Engineer: The target is LolA, an outer membrane lipoprotein carrier protein from Flavobacteriales.

Its sequence is: MKLKFAIFFLLLFVKSFSQNFEGEIVYKNVCKSNKPDWKIEYCQLITDSIQNFYYKNGSYKYSHPKNENWTIFKQKENKIYTKTKKGKIFWKYTNSYNDSIVNVTINKKVLNILGYDCDELILETISGIQKYYYNSKLSINPELYKNHKYGNLYSITLITKSIPLKTIFIIESQGLVLESTAIKLDIDIIDKKIFLIPKNIEIEDGNF

The starting minibinder is: MILEIDAKGIGEIPKVVFESDDYVEYKLKSKKSYKLLKNFLLKKQEESVFAVLAQKIDGEYFIRVYSPGDLEIRFVKR

Co-folded model of the target and the binder:
């Protein structure tokens, strides 16, 4: 094989790899309930109204810009680390804690978010309903999550192969609805240092 | 606030499987106890600000109670 031909094939091979999503998303989070005694204060205990999301090569971080709390998944470790609002850090494996899936529905192009026509994935689960709104242009590699069962992430990413722009969790037994909607999206290189776990702090075992 | 719960009334003493500043997570052995504790806590939300997330995960029953840090739950036996 001629050297010119081998170099050309290498360039074609490199160009044939699709680039997976890397970047940051700002999510607006709301929660609500159909119960007449619902109080907005319950929502504030469960979720932050604004979260910054950072993604690189299967690792992800959720943080709030004005609070010190965050959640970091380290893909190579298959661990979630959570820093609480009061500063304690816990870790857990993600290799269990599925919410058993009963039914799957996919609807094409049901919503436009930030200029992306999104498909809808609906998972009916034992605990309720999970909806994901996604576009294949924000692609990810699902194999990075083959051991990430927590929150059904592997099952979801096998279907969507993308980072969602909106999620809706419905917990029917409590009439609770949790919504997360992307309000800003920046596709850019993410500094690996964003995913670093502080080293001089005790990290408690949060497995159950 | 201290919330006392009759362990005989719900049918078991729930196991604390995780505790942090933000929430406490309980594991229940039986579906009956899980439903009883869930319903009791949901009623108590009408009187105090805390949040309850109840889920069945991998065939096991979990109840998570979020609070601003002033809630203590005690399971009383008789």
């Amino acid at each position: 094989m001629k050297l010119k031909f081998a170099i050309f094939f290498l360039l074609l091979f490199v160009k044939s790899f699709s680039q997976n999503f890397e970047g940051e998303i700002v999510y607006k989070n709301v929660c609500k309930s159909n119960k007449p005694d619902w109080k907005i204060e319950y929502c504030q205990l469960i979720t932050d109204s604004i979260q910054n999301f950072y993604y690189k090569n299967g690792s992800y971080k959720y943080s709030h810009p004005k609070n010190e709390n965050w959640t970091i998944f380290k893909q190579k470790e298959n661990k979630i680390y959570t820093k609480t609002k009061k500063g304690k850090i816990f870790w857990k494996y993600t290799n269990s804690y599925n919410d058993s899936i009963v039914n799957v529905t996919i609807n094409k192009k049901v919503l436009n978010i930030l200029g992306y026509d999104c498909d809808e994935l609906i998972l009916e689960t034992i605990s309720g309903i999970q909806k994901y709104y996604y576009n294949s242009k924000l692609s990810i590699n699902p194999e990075l999550y083959k051991n990430h069962k927590y929150g059904n992430l592997y099952s979801i990413t096998l279907i969507t192969k993308s980072i969602p722009l909106k999620t809706i969790f419905i917990i029917e037994s409590q009439g609770l609805v949790l919504e997360s909607t992307a309000i800003k999206l920046d596709i850019d290189i993410i500094d690996k240092k964003i995913f670093l776990i502080p080293k001089n702090i005790e990290i408690e075992d949060g497995n159950f | 606030m201290i919330l006392e719960i009759d362990a005989k009334g719900i049918g078991e003493i729930p196991k604390v499987v995780f505790e942090s500043d933000d929430y406490v997570e309980y594991k229940l052995k039986s579906k009956k106890s899980y439903k009883l504790l869930k319903n009791f806590l949901l009623k108590k939300q009408e009187e105090s600000v805390f949040a309850v997330l109840a889920q069945k995960i991998d065939g096991e029953y979990f109840i998570r109670v979020y609070s601003p840090g002033d809630l203590e739950i005690r399971f009383v036996k008789r």

What is the site like?

Analyst: It spans helices, strands and loops, including the target's C-terminal tail, and mixes hydrophobic with charged side chains. All structures and binding changes here are computational predictions, not observations.

Engineer: How does the binder fare with Phe18Asn in strand 2 and Lys38Thr in its helix?

Analyst: That variant ranks worse, with no reliable pose. Binder Phe18 lies against target Phe90 and Gly206, while Lys38 only grazes target Ser173. Losing the aromatic ring is the likelier cause, though neither substitution is isolated.

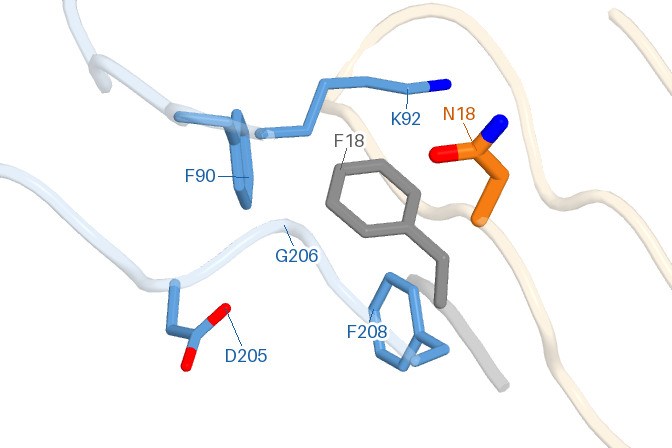
Phe18Asn near target Phe90 and Gly206, with the old side chain gray, the new one orange and target residues blue. Throughout, dashed lines are the polar contacts of just the one model drawn; the text counts only contacts that most of the models share.

Engineer: What about Glu19Lys in strand 2?

Analyst: It ranks better and becomes the parent sequence, the base for further substitutions. The glutamate hardly reaches target Phe90; the lysine rests on target Phe208 and forms a backbone hydrogen bond with Gly206. Binder Val17 also gains a backbone bond to target Phe208. Some packing is lost elsewhere, but strand-like pairing with the tail may outweigh that.

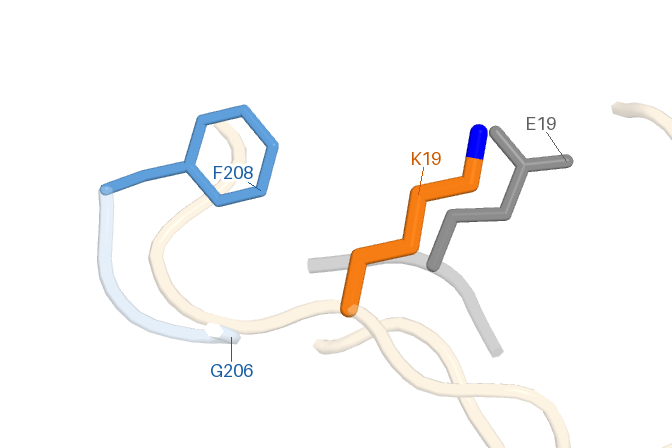
Glu19Lys beside target Gly206 and Phe208.

Engineer: And Ser20Tyr in strand 2, with Gly69Trp in a loop?

Analyst: The pair ranks far worse and cannot be placed confidently. Binder Ser20 sits against target Phe90, and Gly69 skims target Lys86. Either bulky replacement could crowd the interface.

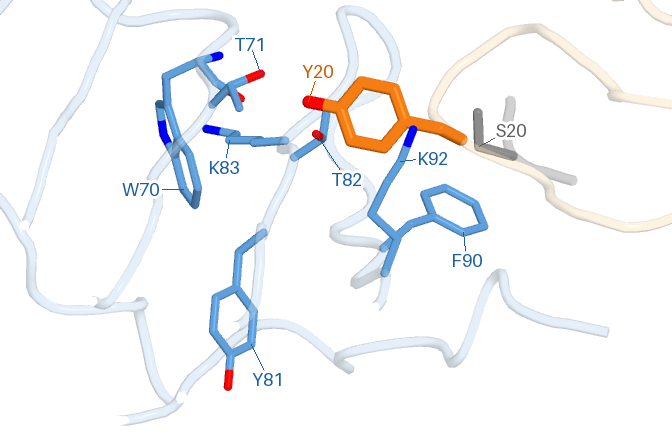
Ser20Tyr laid onto the parent's pose, near target Thr82, Phe90 and Lys92.

Engineer: Does Val52Ser in strand 4 matter?

Analyst: The ranking is about the same, so the parent sequence stays. Both residues hydrogen-bond to target Gln174 through their backbone, which probably explains the tolerance.

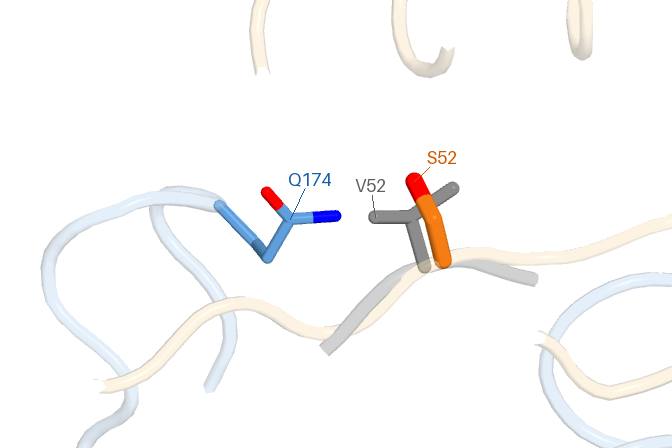
Val52Ser beside target Gln174.

Engineer: What do Phe18Arg and, in strand 4, Ile57Phe do?

Analyst: They are expected to reduce affinity. Where phenylalanine packs against target Lys92, arginine brings a like charge, plausibly repelling it. Binder position 57 moves from target Tyr97 to Asp99 and Ser127, the pose shifts, and both backbone bonds to the tail disappear. Either substitution may contribute.

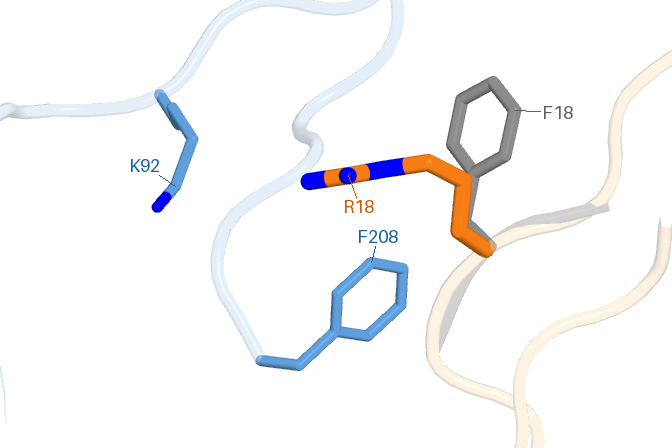
Phe18Arg near target Lys92 and Phe208, with the old binder laid onto the new pose.

Engineer: How about Gln55Met in strand 4?

Analyst: It ranks level with the parent sequence and is not kept. Methionine loses glutamine's hydrogen bond to target Ser127 but still touches it, suggesting that bond adds little.

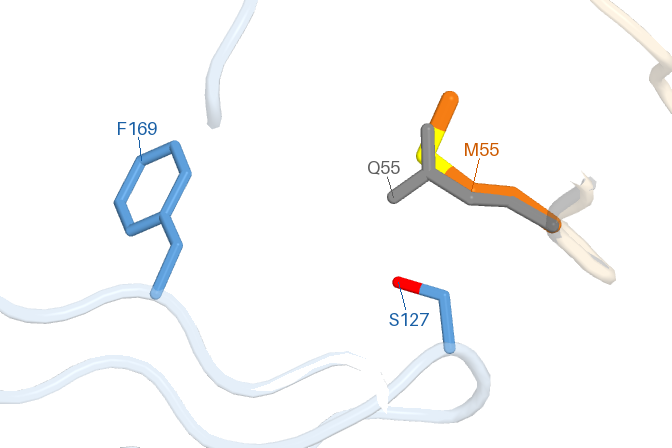
Gln55Met near target Ser127 and Phe169.

Engineer: Suppose Lys19Glu comes with Ser20Asn?

Analyst: Predicted affinity hardly changes, and neither is adopted. Glutamate keeps the backbone bond to target Gly206 and the contact with Phe208, while asparagine, like serine, meets target Phe90. So a positive charge at binder position 19 seems unnecessary, and the contacts do not fully explain the earlier gain from lysine.

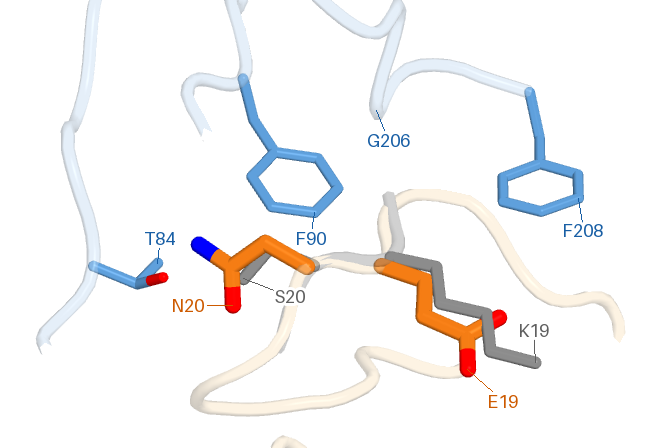
Lys19Glu and Ser20Asn with target Thr84, Phe90, Gly206 and Phe208.

Engineer: What does Gly69Lys do in its loop?

Analyst: It ranks about the same, so glycine stays. Either residue only brushes target Lys86, perhaps too lightly for the added charge to matter.

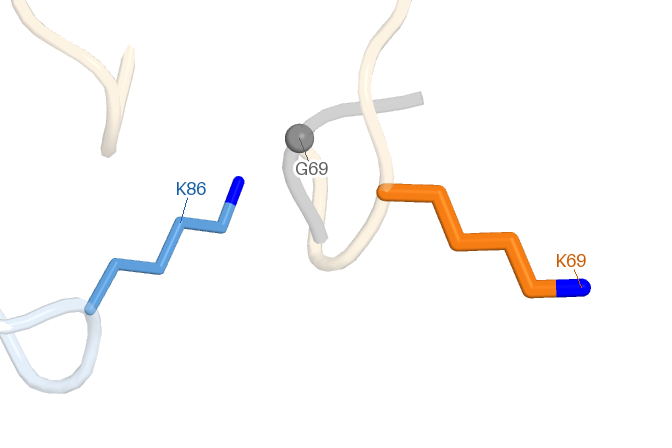
Gly69Lys near target Lys86.

Engineer: And Gln55Arg?

Analyst: Expected affinity is essentially unchanged, and the parent sequence stands. Like methionine, arginine touches target Ser127 without glutamine's hydrogen bond, so this position appears permissive.

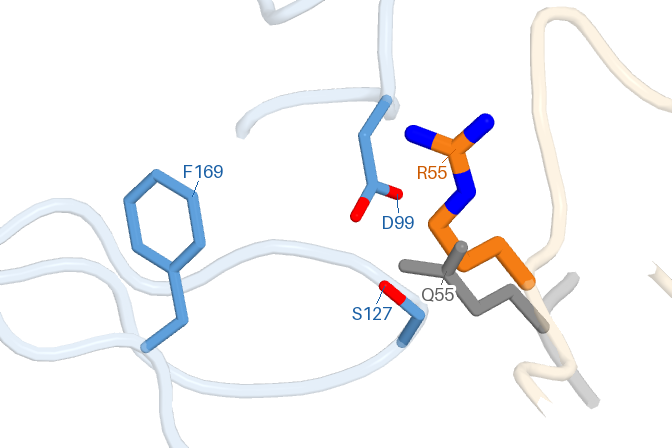
Gln55Arg near target Asp99, Ser127 and Phe169.

Engineer: What follows from the loop substitutions Asp21Lys and Phe50Leu?

Analyst: They rank far worse, leaving no dependable pose. Binder Asp21 hydrogen-bonds to target Thr84 and nestles against Lys86, Lys88 and Phe90, so another lysine there would probably be repelled. Binder Phe50 has only marginal contact with target Tyr42 and Leu45, though its replacement may also matter.

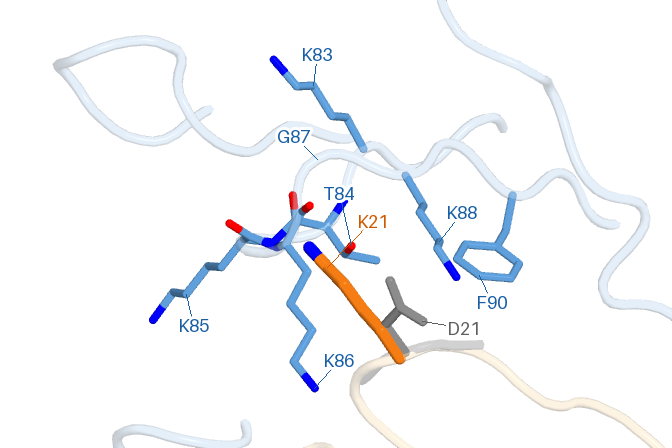
Asp21Lys laid onto the parent's pose, among target Thr84, Lys86, Lys88 and Phe90.

Engineer: How does Leu53Ile in strand 4 compare?

Analyst: It is expected to enhance affinity and is carried forward. Leucine contacts target Ile46; isoleucine reaches Leu176 as well, and binder Ala54 gains a backbone hydrogen bond to target Ser173. A beta-branched side chain suits a strand and may fit this hydrophobic patch more closely.

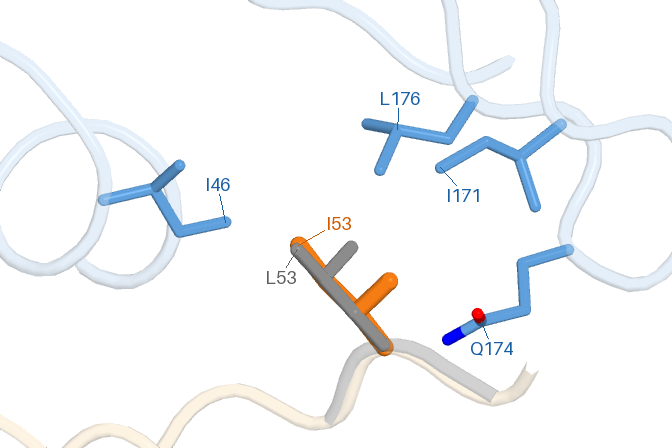
Leu53Ile among target Ile46, Ile171, Gln174 and Leu176.

Engineer: What about Val17Trp with Ser20Tyr, both in strand 2?

Analyst: This variant ranks far worse, and its placement is uncertain. In the parent sequence, Val17 pairs with the backbone of target Phe208, and Ser20 meets target Phe90. Both variants containing Tyr20 fare badly, hinting at limited room, but each also introduces a tryptophan.

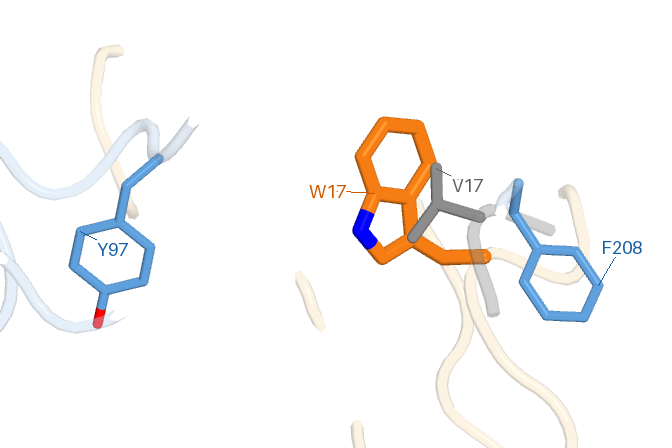
Val17Trp near target Tyr97 and Phe208.

Engineer: And Val16Ile in strand 2, with Arg64Gln in strand 5?

Analyst: Together they rank better and join the parent sequence. Isoleucine keeps valine's contact with target Phe208, offering more hydrophobic surface. Binder Arg64 hydrogen-bonds to target Tyr150 but sits near the positive Lys92, whereas glutamine makes no lasting contact. Improved packing, relieved repulsion or both could be responsible.

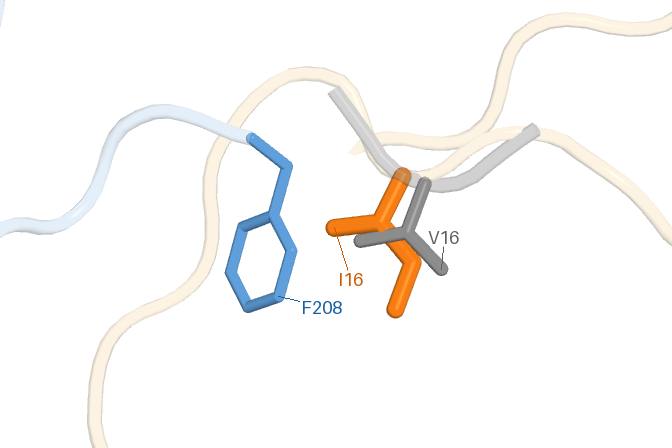
Val16Ile beside target Phe208.

Engineer: What happens with Lys19Pro and, in the helix, Gln45Arg?

Analyst: They are expected to reduce affinity greatly. Arginine retains glutamine's packing against target Tyr42, adding a hydrogen bond to it and a salt bridge to target Asp37. Proline still touches target Phe208, but both backbone bonds to the tail vanish. Since proline lacks an amide hydrogen and distorts strands, it is the likelier cause.

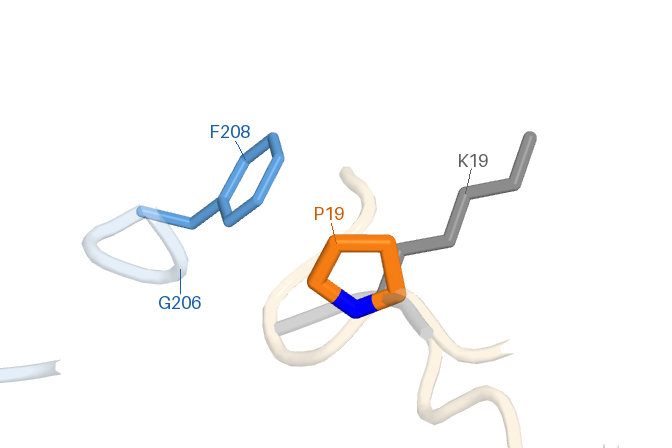
Lys19Pro beside target Gly206 and Phe208.

Engineer: How do Ser20Thr and the loop substitution Val49Leu fare?

Analyst: They rank better, and both are kept. Threonine preserves serine's contact with target Phe90. Valine scarcely reaches target Glu41 and Leu45, while the longer leucine packs against both and Tyr42. That extra reach may explain the gain, though threonine could share the credit.

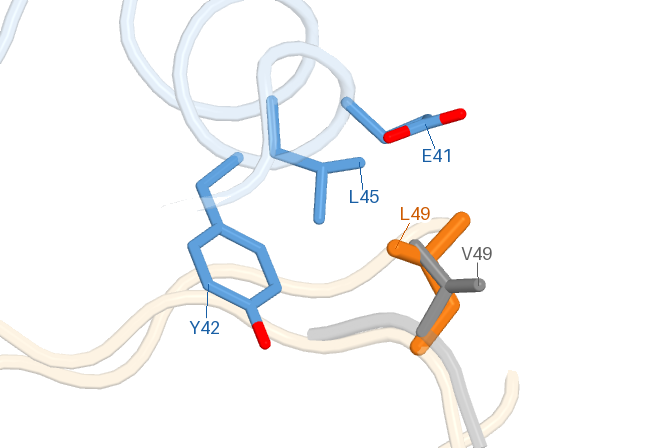
Val49Leu beside target Glu41, Tyr42 and Leu45.

Engineer: Which design is best overall?

Analyst: That last variant, which ranks far better than the start and has a confidently predicted interface. It carries Val16Ile, Glu19Lys, Ser20Thr, Val49Leu, Leu53Ile and Arg64Gln.

Its sequence is: MILEIDAKGIGEIPKIVFKTDDYVEYKLKSKKSYKLLKNFLLKKQEESLFAVIAQKIDGEYFIQVYSPGDLEIRFVKR

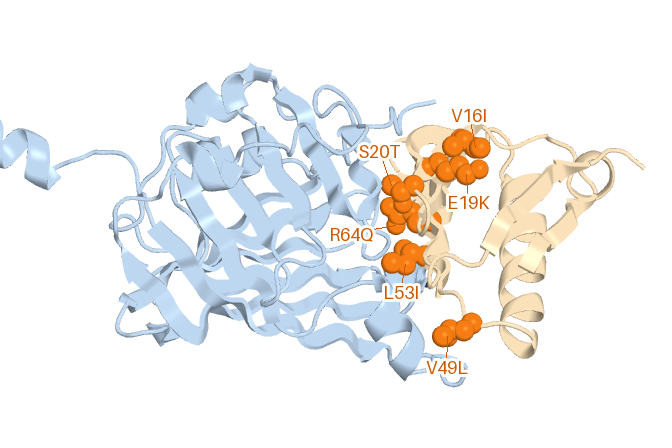
The final complex, with the target pale blue, the binder pale orange and side chains that differ from the start as orange spheres.

Engineer: So what does this target want from a binder?

Analyst: The predictions favor a strand whose backbone at positions 17 and 19 pairs with target Phe208 and Gly206. Around it, they favor an aliphatic residue at binder position 16, phenylalanine at 18, a compact side chain at 20, and aspartate at 21 beside the target's lysine-rich loop.

They also favor hydrophobic cover for target Tyr42, Leu45, Ile46, Ile171 and Leu176, supplied by binder Leu49, Ala51, Ile53 and Tyr66. Binder positions 52 and 55 appear tolerant.

The cautions are inferred from paired substitutions: avoid proline at binder position 19, large aromatics at 17, 20 and 69, and positive charge facing the target's lysines from 18, 21 or 64.